# Mutating an antibody Fv against a bacterial antidote protein

The target is a putative addiction module antidote protein from bacteria: MAKKTKKPYREHDADFVTRLKDPEFAYEYLKATLDEKDMPEVFMDALSHVAKAKGVREIATETKLNRENLYKLLSKDGNPTLSSLYSILDALGLKLSLEPKKKAI

The starting antibody Fv is: VH: QVQLVQSGAEVKKPGSSVKVSCKASGYDLFVFRASWVRQAPGQGLEYLGIIFPVSGKPNYNEKFKGRVTITADKSTSTAYMELSSLRSEDTAVYYCARFVTTDSSYLRASDVWGQGTMVTVSS VL: DVVMTQSPLSLPVTLGQPASISCRSSQSRLLWLSSESLYWFQQRPGQSPRRLIYKGSNRDSGVPDRFSGSGSGTDFTLKISRVEAEDVGVYYCMQRLRSPYTFGQGTKLEIK

Predicted complex (target, then binder):
């Protein structure tokens, strides 16, 4: 649910969790964390936040990962395989892709 | 829509610490990141570091590592920068800012800067 | 640290005339490969800085199209096609490729 027209300046944590259930916001949140190449752990935290907002149980079912393993993979110390990352992202309605860097003109 | 309001000017003695606050109104900035930049009088801009307020994870300019601590309080939508062991060279205007690199209209690609906080370090 | 060197440091311009500000990086290979790491900021007198150009050539929201960014390798340029009175201020380039992010020393634009 994307609500851009009312009270865009609310100042409390509850709005963040609610916003993560909005697919467009969740996507932009994850995308923004990739801008910091020196902080890959921020992306993993963000992925965990999005997964928890969507429902870890549902993610586990769709990825065929057990729930406890999924929590471990999504922790800041987690190191998912590329296959697991693809599965988690797919369950979130996302795909992993590459874009070439823009060349200077 | 998003506005950053910083705490007032401070006068400090060498060797002490200062903690500058930066309160966000509008939750976009609260969600993503807060950067700190300073500007000594008549000088250019110098990057101090960044925090992702939700994760609480900072990254610092190595020049200031050990003296700078950047934190955030999600419940009050406020970021903080604390600089310890102050020297006269730390006299500057300290800015908090959000300049996210995404160009999504949903997140508003334009930056937001606080009004600045003058910190004067003198005997 | 990557050093960003701006030229000129002082730029007097007649209203309506073009202006050009140069920014050079000490780290040629990395910047050549990633123009998306270069940013331009404007600081009007007595105000906080504002971003003009992100990722080399993209204008921020609300920035007039008379501002353009370009460049390759180690050399980058901010151009103002027709200078207006409101353009007075100091302009900074910034690299965001390698921590710590660093700014140029600034170019003061003045109306003659």
């Amino acid at each position: 649910m994307a609500k851009k027209t009312k009270k865009p300046y609310r100042e409390h944590d509850a709005d963040f969790v609610t916003r993560l259930k909005d697919p467009e916001f969740a996507y932009e949140y994850l995308k923004a964390t990739l801008d910091e190449k020196d902080m890959p752990e921020v992306f993993m935290d963000a992925l965990s936040h999005v997964a928890k907002a969507k429902g870890v149980r549902e993610i586990a079912t769709e990825t065929k990962l057990n729930r406890e393993n999924l929590y471990k993979l999504l922790s800041k110390d987690g190191n998912p395989t590329l296959s697991s990352l693809y599965s988690i992202l797919d369950a979130l309605g996302l795909k992993l892709s590459l874009e070439p860097k823009k060349k200077a003109i | 829509q998003v506005q950053l309001v910083q705490s007032g000017a401070e006068v400090k003695k060498p060797g002490s610490s200062v903690k500058v606050s930066c309160k966000a109104s509008g939750y976009d900035l609260f969600v993503f990141r807060a950067s700190w930049v300073r500007q000594a009088p008549g000088q250019g801009l110098e990057y101090l570091g960044i925090i992702f307020p939700v994760s609480g994870k900072p990254n610092y300019n190595e020049k200031f590592k050990g003296r700078v601590t950047i934190t955030a309080d999600k419940s009050t939508s406020t970021a903080y920068m604390e600089l310890s062991s102050l020297r006269s060279e730390d006299t500057a205007v300290y800015y908090c800012a959000r300049f996210v690199t995404t160009d999504s209209s949903y997140l508003r690609a334009s930056d937001v800067w606080g009004q600045g906080t003058m910190v004067t370090v003198s005997s | 640290d990557v050093v960003m060197t701006q030229s000129p440091l002082s730029l007097p311009v007649t209203l309506g005339q073009p202006a050009s500000i140069s920014c050079r990086s000490s780290q040629s290979r990395l910047l050549w490969l990633s123009s998306e790491s270069l940013y331009w900021f404007q600081q009007r007198p007595g105000q906080s800085p504002r971003r003009l150009i992100y990722k080399g050539s993209n204008r921020d929201s609300g920035v007039p199209d008379r501002f353009s960014g370009s460049g390759s390798g180690t050399d980058f340029t901010l151009k103002i096609s027709r200078v207006e009175a409101e353009d007075v201020g100091v302009y900074y380039c910034m690299q965001r490729l390698r921590s710590p992010y660093t700014f140029g020393q600034g170019t003061k634009l003045e109306i003659k």

The site is largely helical. Target F16, F25 and Y29 form an aromatic patch, M39 and V42 add hydrophobic surface, and E28, D35, E36 and D45 supply negative charge. The heavy chain covers most of this area, while the light chain reaches target E36 and the lysine-rich tail. Numbering is sequential along each chain. All structures and outcomes here are computed predictions, untested by experiment.

## Heavy-chain K to M at position 57 and N to G at 59; light-chain S to Y at 35

In the starting design, the first baseline, heavy-chain K57 touches target V42 and forms a salt bridge with D45. Heavy-chain N59 meets target M39, and light-chain S35 meets target A104.

Predicted affinity rises, and this mutant becomes the baseline. M57 lies along target E41, V42, D45 and K76, G59 only grazes target M39, and light-chain Y35 adds target K102. Broader packing may outweigh the lost salt bridge, though no mutation is isolated.

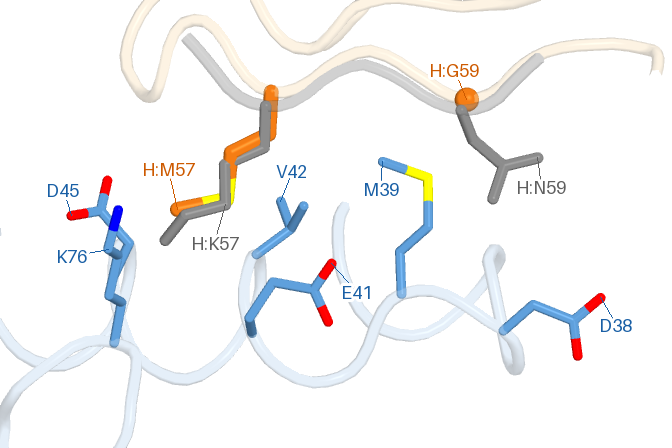
Heavy-chain K to M at position 57 and N to G at 59, old side chains gray and new orange, with target M39, V42 and D45 in blue. Here and below, any dashes link polar atoms that lie close in one sampled model; the discussion ignores those that don't recur across predictions.

## Heavy-chain R to W at position 33; light-chain Y to R at 101

Heavy-chain R33 pairs with target D35 and E36, and light-chain Y101 hydrogen-bonds to the latter.

The mutant is predicted to bind more tightly, and both mutations are kept. W33 hydrogen-bonds to the target's A32 backbone and rests against its T33, E36, M39 and V42, while R101 forms a salt bridge with target E36. Together they plausibly add hydrophobic burial while still balancing that acid.

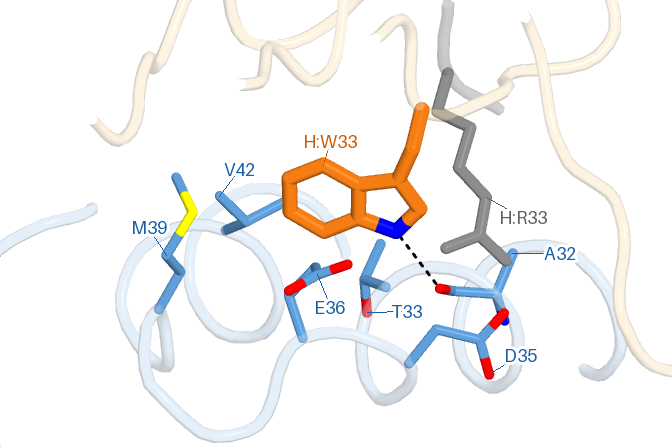
Heavy-chain R to W at position 33, with target A32, E36, M39 and V42.

## Heavy-chain F to Y at position 52 and D to E at 103

Heavy-chain F52 sits against target Y29, T33 and V42; heavy-chain D103 has no lasting contact.

Predicted binding is much weaker, so the baseline stands. Y52 hydrogen-bonds to target Y29 and E103 brushes target E28, but heavy-chain W33 loses its backbone bond and its packing against target M39 and V42. The added hydroxyl may disturb this hydrophobic cluster.

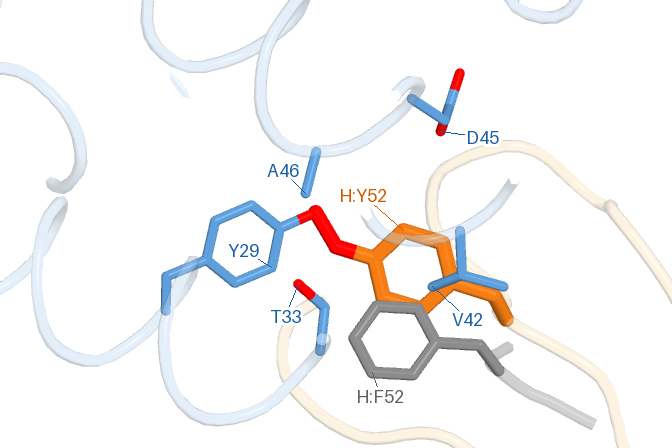
Heavy-chain F to Y at position 52, with target Y29, T33 and V42.

## Heavy-chain V to I at position 31, V to T at 100 and Y to R at 106; light-chain L to E at 31

Heavy-chain V31 touches target F16, and heavy-chain Y106 engages target D22, E24 and F25. Heavy-chain V100 and light-chain L31 lack stable contacts.

The predicted effect is positive, and all four mutations enter the baseline. I31 reaches target F25, E28 and Y29, and R106 forms salt bridges with target D22 and E28. T100 skims target A32, while light-chain E31 stays unengaged. Fuller packing and complementary charge could both contribute.

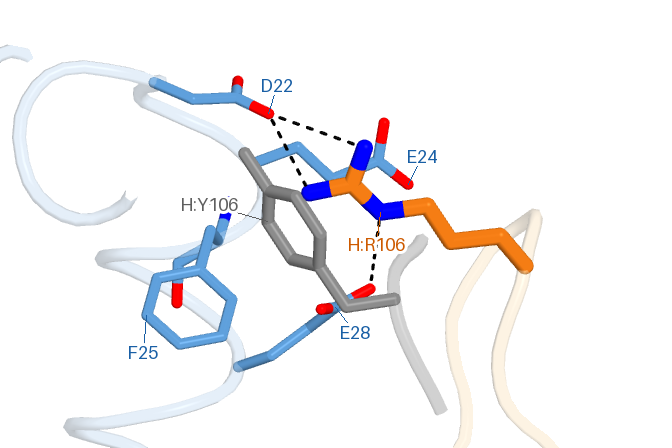
Heavy-chain Y to R at position 106 near target D22 and E28, with the old binder overlaid on the new pose.

## Heavy-chain V to I at position 54, G to F at 56 and T to V at 100

Of these heavy-chain residues, V54 contacts target F16 and Y29, G56 has no regular partner, and T100 just reaches target A32.

Predicted affinity falls sharply, and the mutant is dropped. I54 keeps the same partners, F56 finds target Y9, and V100 disengages. The pose moves, costing heavy-chain W33 its backbone bond. A ring in place of glycine may strain the loop.

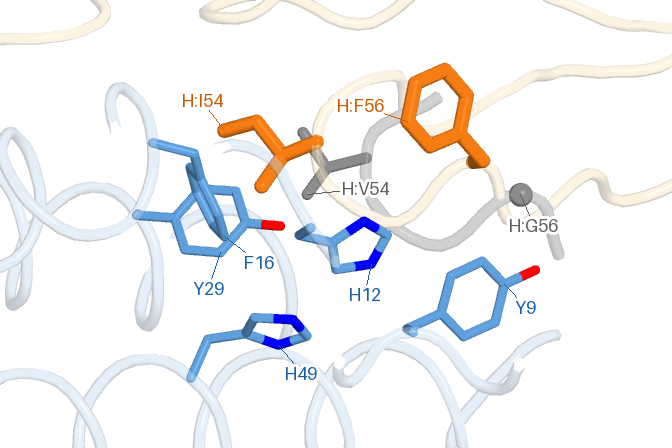
Heavy-chain V to I at position 54 and G to F at 56, with target Y9, F16 and Y29.

## Heavy-chain S to Y at position 55; light-chain E to F at 36

Heavy-chain S55 lightly touches target V42 and D45. Light-chain E36 lies against target K101 and K102, hydrogen-bonding to the K102 backbone.

This mutant is predicted to bind far more weakly and is set aside. No reliable pose emerges, so contacts cannot explain the result. Crowding by the tyrosine and loss of an acid beside the lysines are both possible.

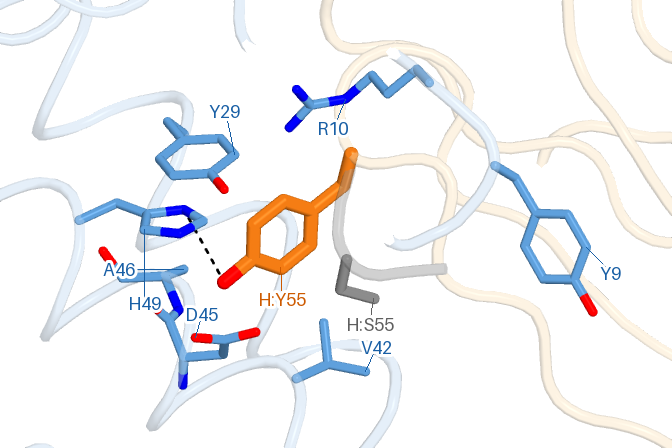
Heavy-chain S to Y at position 55, with target Y29, V42 and D45.

## Heavy-chain W to R at position 33 and S to L at 55; light-chain Y to E at 35

Heavy-chain W33 covers target T33, E36, M39 and V42, heavy-chain S55 grazes target V42 and D45, and light-chain Y35 meets target K103 and A104.

The predicted effect is strongly negative, leaving the baseline in place. In a shifted pose, R33 pairs with target D35 and E36 but misses M39 and V42. L55 reaches target Y29, A46 and H49, while light-chain E35 hardly engages the tail. Salt bridges apparently do not replace the lost aromatic packing.

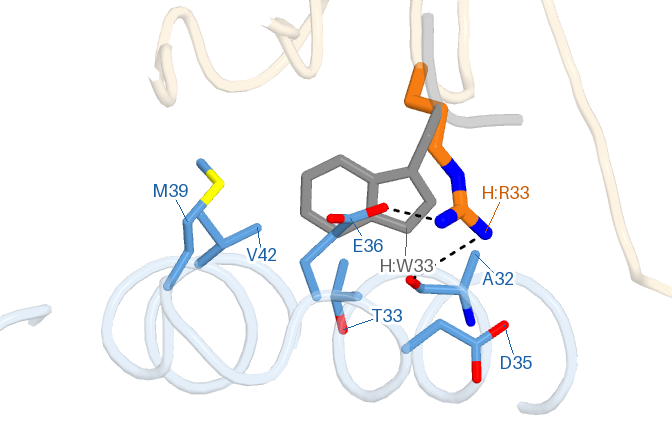
Heavy-chain W to R at position 33, with target D35, E36, M39 and V42.

## Heavy-chain F to T at position 30, V to A at 54, M to Y at 57 and R to Y at 106

Heavy-chain F30 and V54 touch the aromatic patch. Heavy-chain M57 spans target E41, V42, D45 and K76, and heavy-chain R106 pairs with target D22 and E28.

Predicted affinity is about the same, and the baseline is retained. T30 keeps target F16, A54 keeps target Y29, and Y57 preserves methionine's partners. Y106 leans on target E24 and E28 without salt bridges, suggesting that those bridges are dispensable, unless opposing effects cancel.

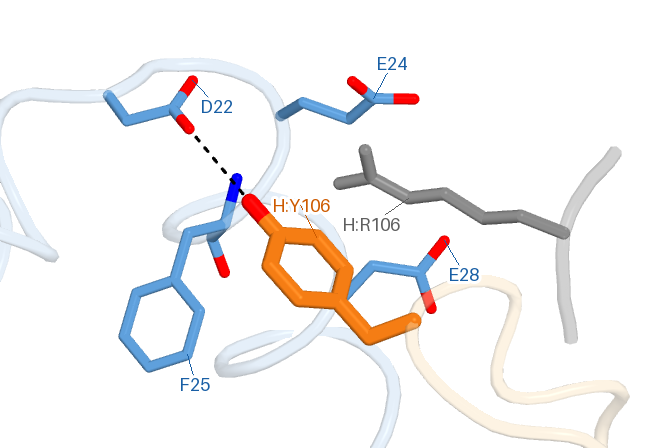
Heavy-chain R to Y at position 106 near target E24 and E28, with the old binder overlaid on the new pose.

## Heavy-chain D to N at position 28 and S to N at 55

Heavy-chain D28 makes glancing contact with target R19, as does heavy-chain S55 with target V42 and D45.

Predicted binding hardly changes, and neither mutation is kept. N28 remains peripheral, while N55 hydrogen-bonds to target Y29 and D45. Losses elsewhere, including heavy-chain V54's contact with target Y29, may offset the new bonds.

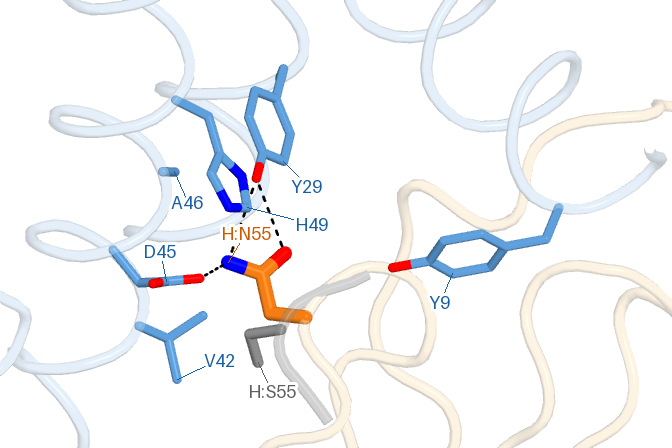
Heavy-chain S to N at position 55, with target Y29 and D45.

## Heavy-chain W to R at position 33 and V to A at 54

Heavy-chain W33 rests on target T33, E36, M39 and V42, and heavy-chain V54 on target F16 and Y29.

Predicted affinity falls, so the baseline holds. The pose shifts, and R33 bonds to target A32 and E36 without tryptophan's packing. A54 keeps both partners and was tolerated earlier, making arginine the likelier cause.

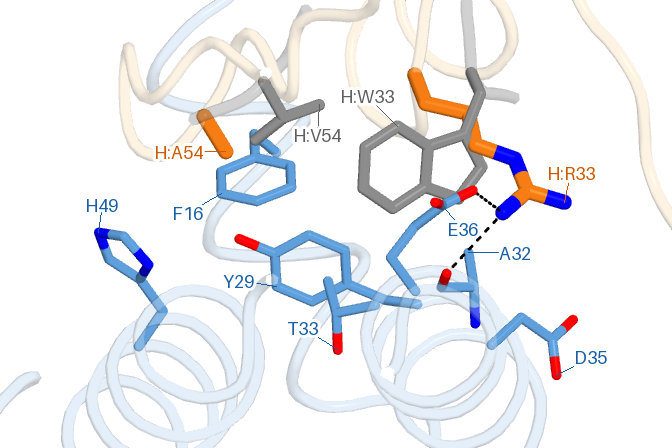
Heavy-chain W to R at position 33 and V to A at 54, with target F16, Y29 and E36.

## Heavy-chain V to A at position 54 and M to Y at 57

Heavy-chain V54 meets target F16 and Y29, while heavy-chain M57 meets target E41, V42, D45 and K76.

The predicted effect is neutral, and the baseline stays. A54 gives up target F16, and Y57 covers the same residues as methionine. Both positions seem to allow some variation in shape.

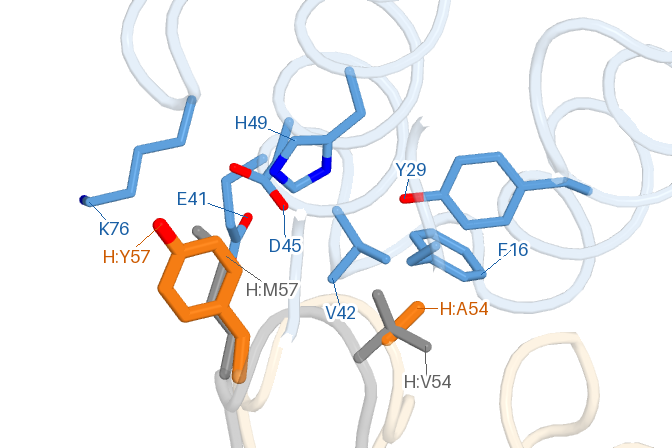
Heavy-chain V to A at position 54 and M to Y at 57, with target Y29, V42 and D45.

## Heavy-chain F to I at position 30 and V to I at 54

Heavy-chain F30 touches target F16 and F25; heavy-chain V54 touches target F16 and Y29.

The mutant is predicted to bind about as tightly and is not adopted. I30 retains only target F16, and I54 matches valine's contacts. The ring at position 30 appears unnecessary.

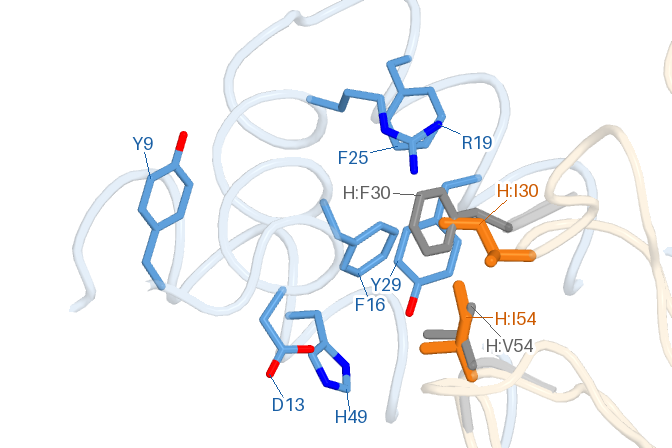
Heavy-chain F to I at position 30 and V to I at 54, with target F16, F25 and Y29.

## Heavy-chain F to S at position 30 and P to L at 53

Heavy-chain F30 lies against target F16 and F25, whereas heavy-chain P53 has no consistent contact.

Predicted binding is stronger, and both mutations carry forward. Neither new residue holds a target contact, but heavy-chain L29, I31 and F52 gain target F25, F16 and A32, respectively. The benefit may be indirect, with the loops settling so that neighbours pack better.

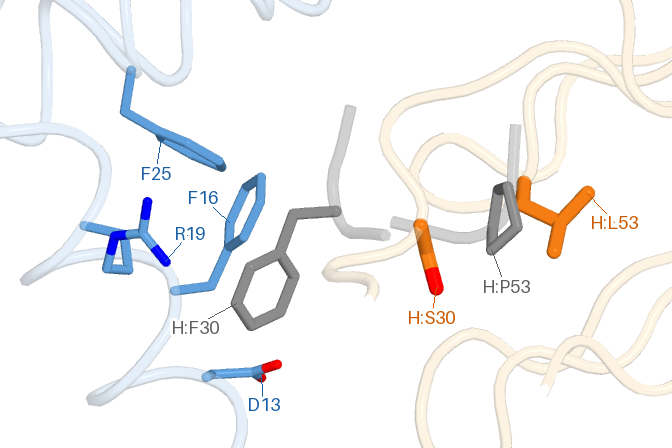
Heavy-chain F to S at position 30 and P to L at 53, with target F16 and F25.

## Heavy-chain L to E at position 29; light-chain N to I at 58

Heavy-chain L29 contacts target R19 and F25, and light-chain N58 hydrogen-bonds to target K102.

Predicted affinity falls steeply, and both mutations are discarded. Neither replacement engages the target, the pose moves, and heavy-chain W33 loses its backbone bond. Charge beside the aromatic patch and a lost hold on the tail could each be responsible.

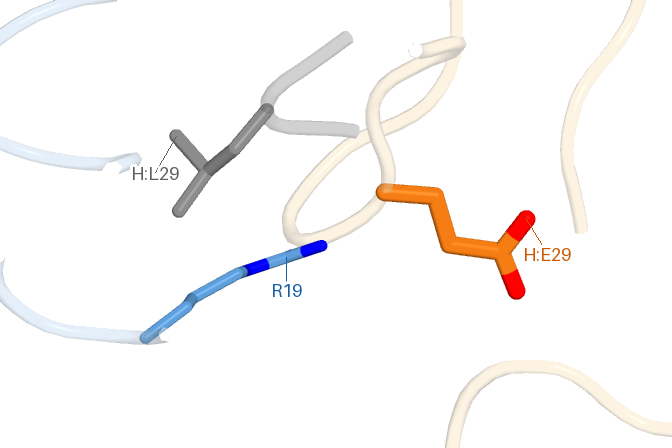
Heavy-chain L to E at position 29 with target R19, the old binder overlaid on the new pose.

## Heavy-chain W to R at position 33 and M to R at 57

Heavy-chain W33 and M57 share target V42, the former also covering target M39 and the latter target D45.

Predicted binding is far weaker, and the baseline is unchanged. The arginines form salt bridges with target D35, E36 and D45, yet tryptophan's packing disappears and heavy-chain F52 loses target Y29 and A32. Despite its acids, this surface seems to favor hydrophobic coverage.

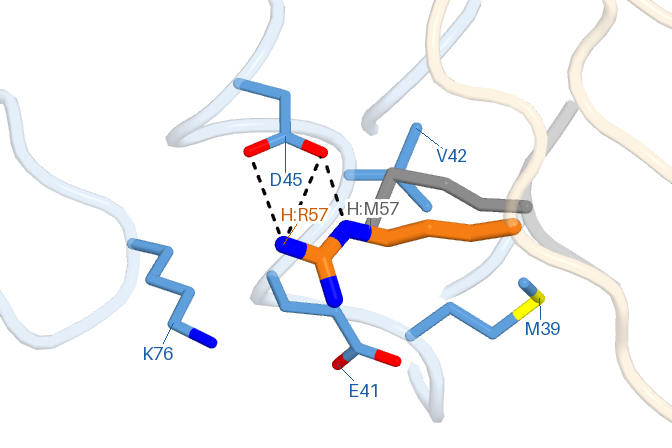
Heavy-chain M to R at position 57, with target E41, V42 and D45.

## The resulting design and what the predictions favor

The best design is the baseline established by heavy-chain F to S at position 30 and P to L at 53. It is predicted to bind far more tightly than the start, with a confidently modelled interface.

Its sequence is: VH: QVQLVQSGAEVKKPGSSVKVSCKASGYDLSIFWASWVRQAPGQGLEYLGIIFLVSGMPGYNEKFKGRVTITADKSTSTAYMELSSLRSEDTAVYYCARFTTTDSSRLRASDVWGQGTMVTVSS VL: DVVMTQSPLSLPVTLGQPASISCRSSQSRLEWLSYESLYWFQQRPGQSPRRLIYKGSNRDSGVPDRFSGSGSGTDFTLKISRVEAEDVGVYYCMQRLRSPRTFGQGTKLEIK

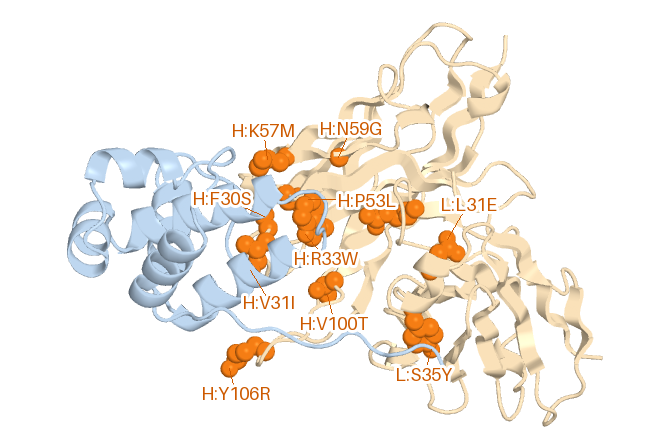
The final complex, with the target pale blue, the binder pale orange and the changed side chains as orange spheres.

The predictions favor a hydrophobic centre. Heavy-chain L29, I31, F52 and V54 cover the target's aromatic patch, and heavy-chain W33 extends over target M39 and V42. That tryptophan has the most consistent support, although it is never changed alone. Heavy-chain position 57 accepts methionine or tyrosine, 54 accepts alanine, valine or isoleucine, and 30 can be small.

Around this centre, polar partners are favored: heavy-chain T100, T101 and T102 for target D35, heavy-chain S104 and S105 for target E28 and E24, and light-chain R96 and R101 for target E36. Light-chain Y35, E36 and N58 hold the target's tail through packing and hydrogen bonds.

With the caution that the mutations come in groups, the predictions argue against arginine at heavy-chain 33, tyrosine at 52, bulky residues at 55 or 56, an acid at 29, and hydrophobic replacements at light-chain 36 or 58. They favor pairing the target's charges where doing so leaves the central packing intact.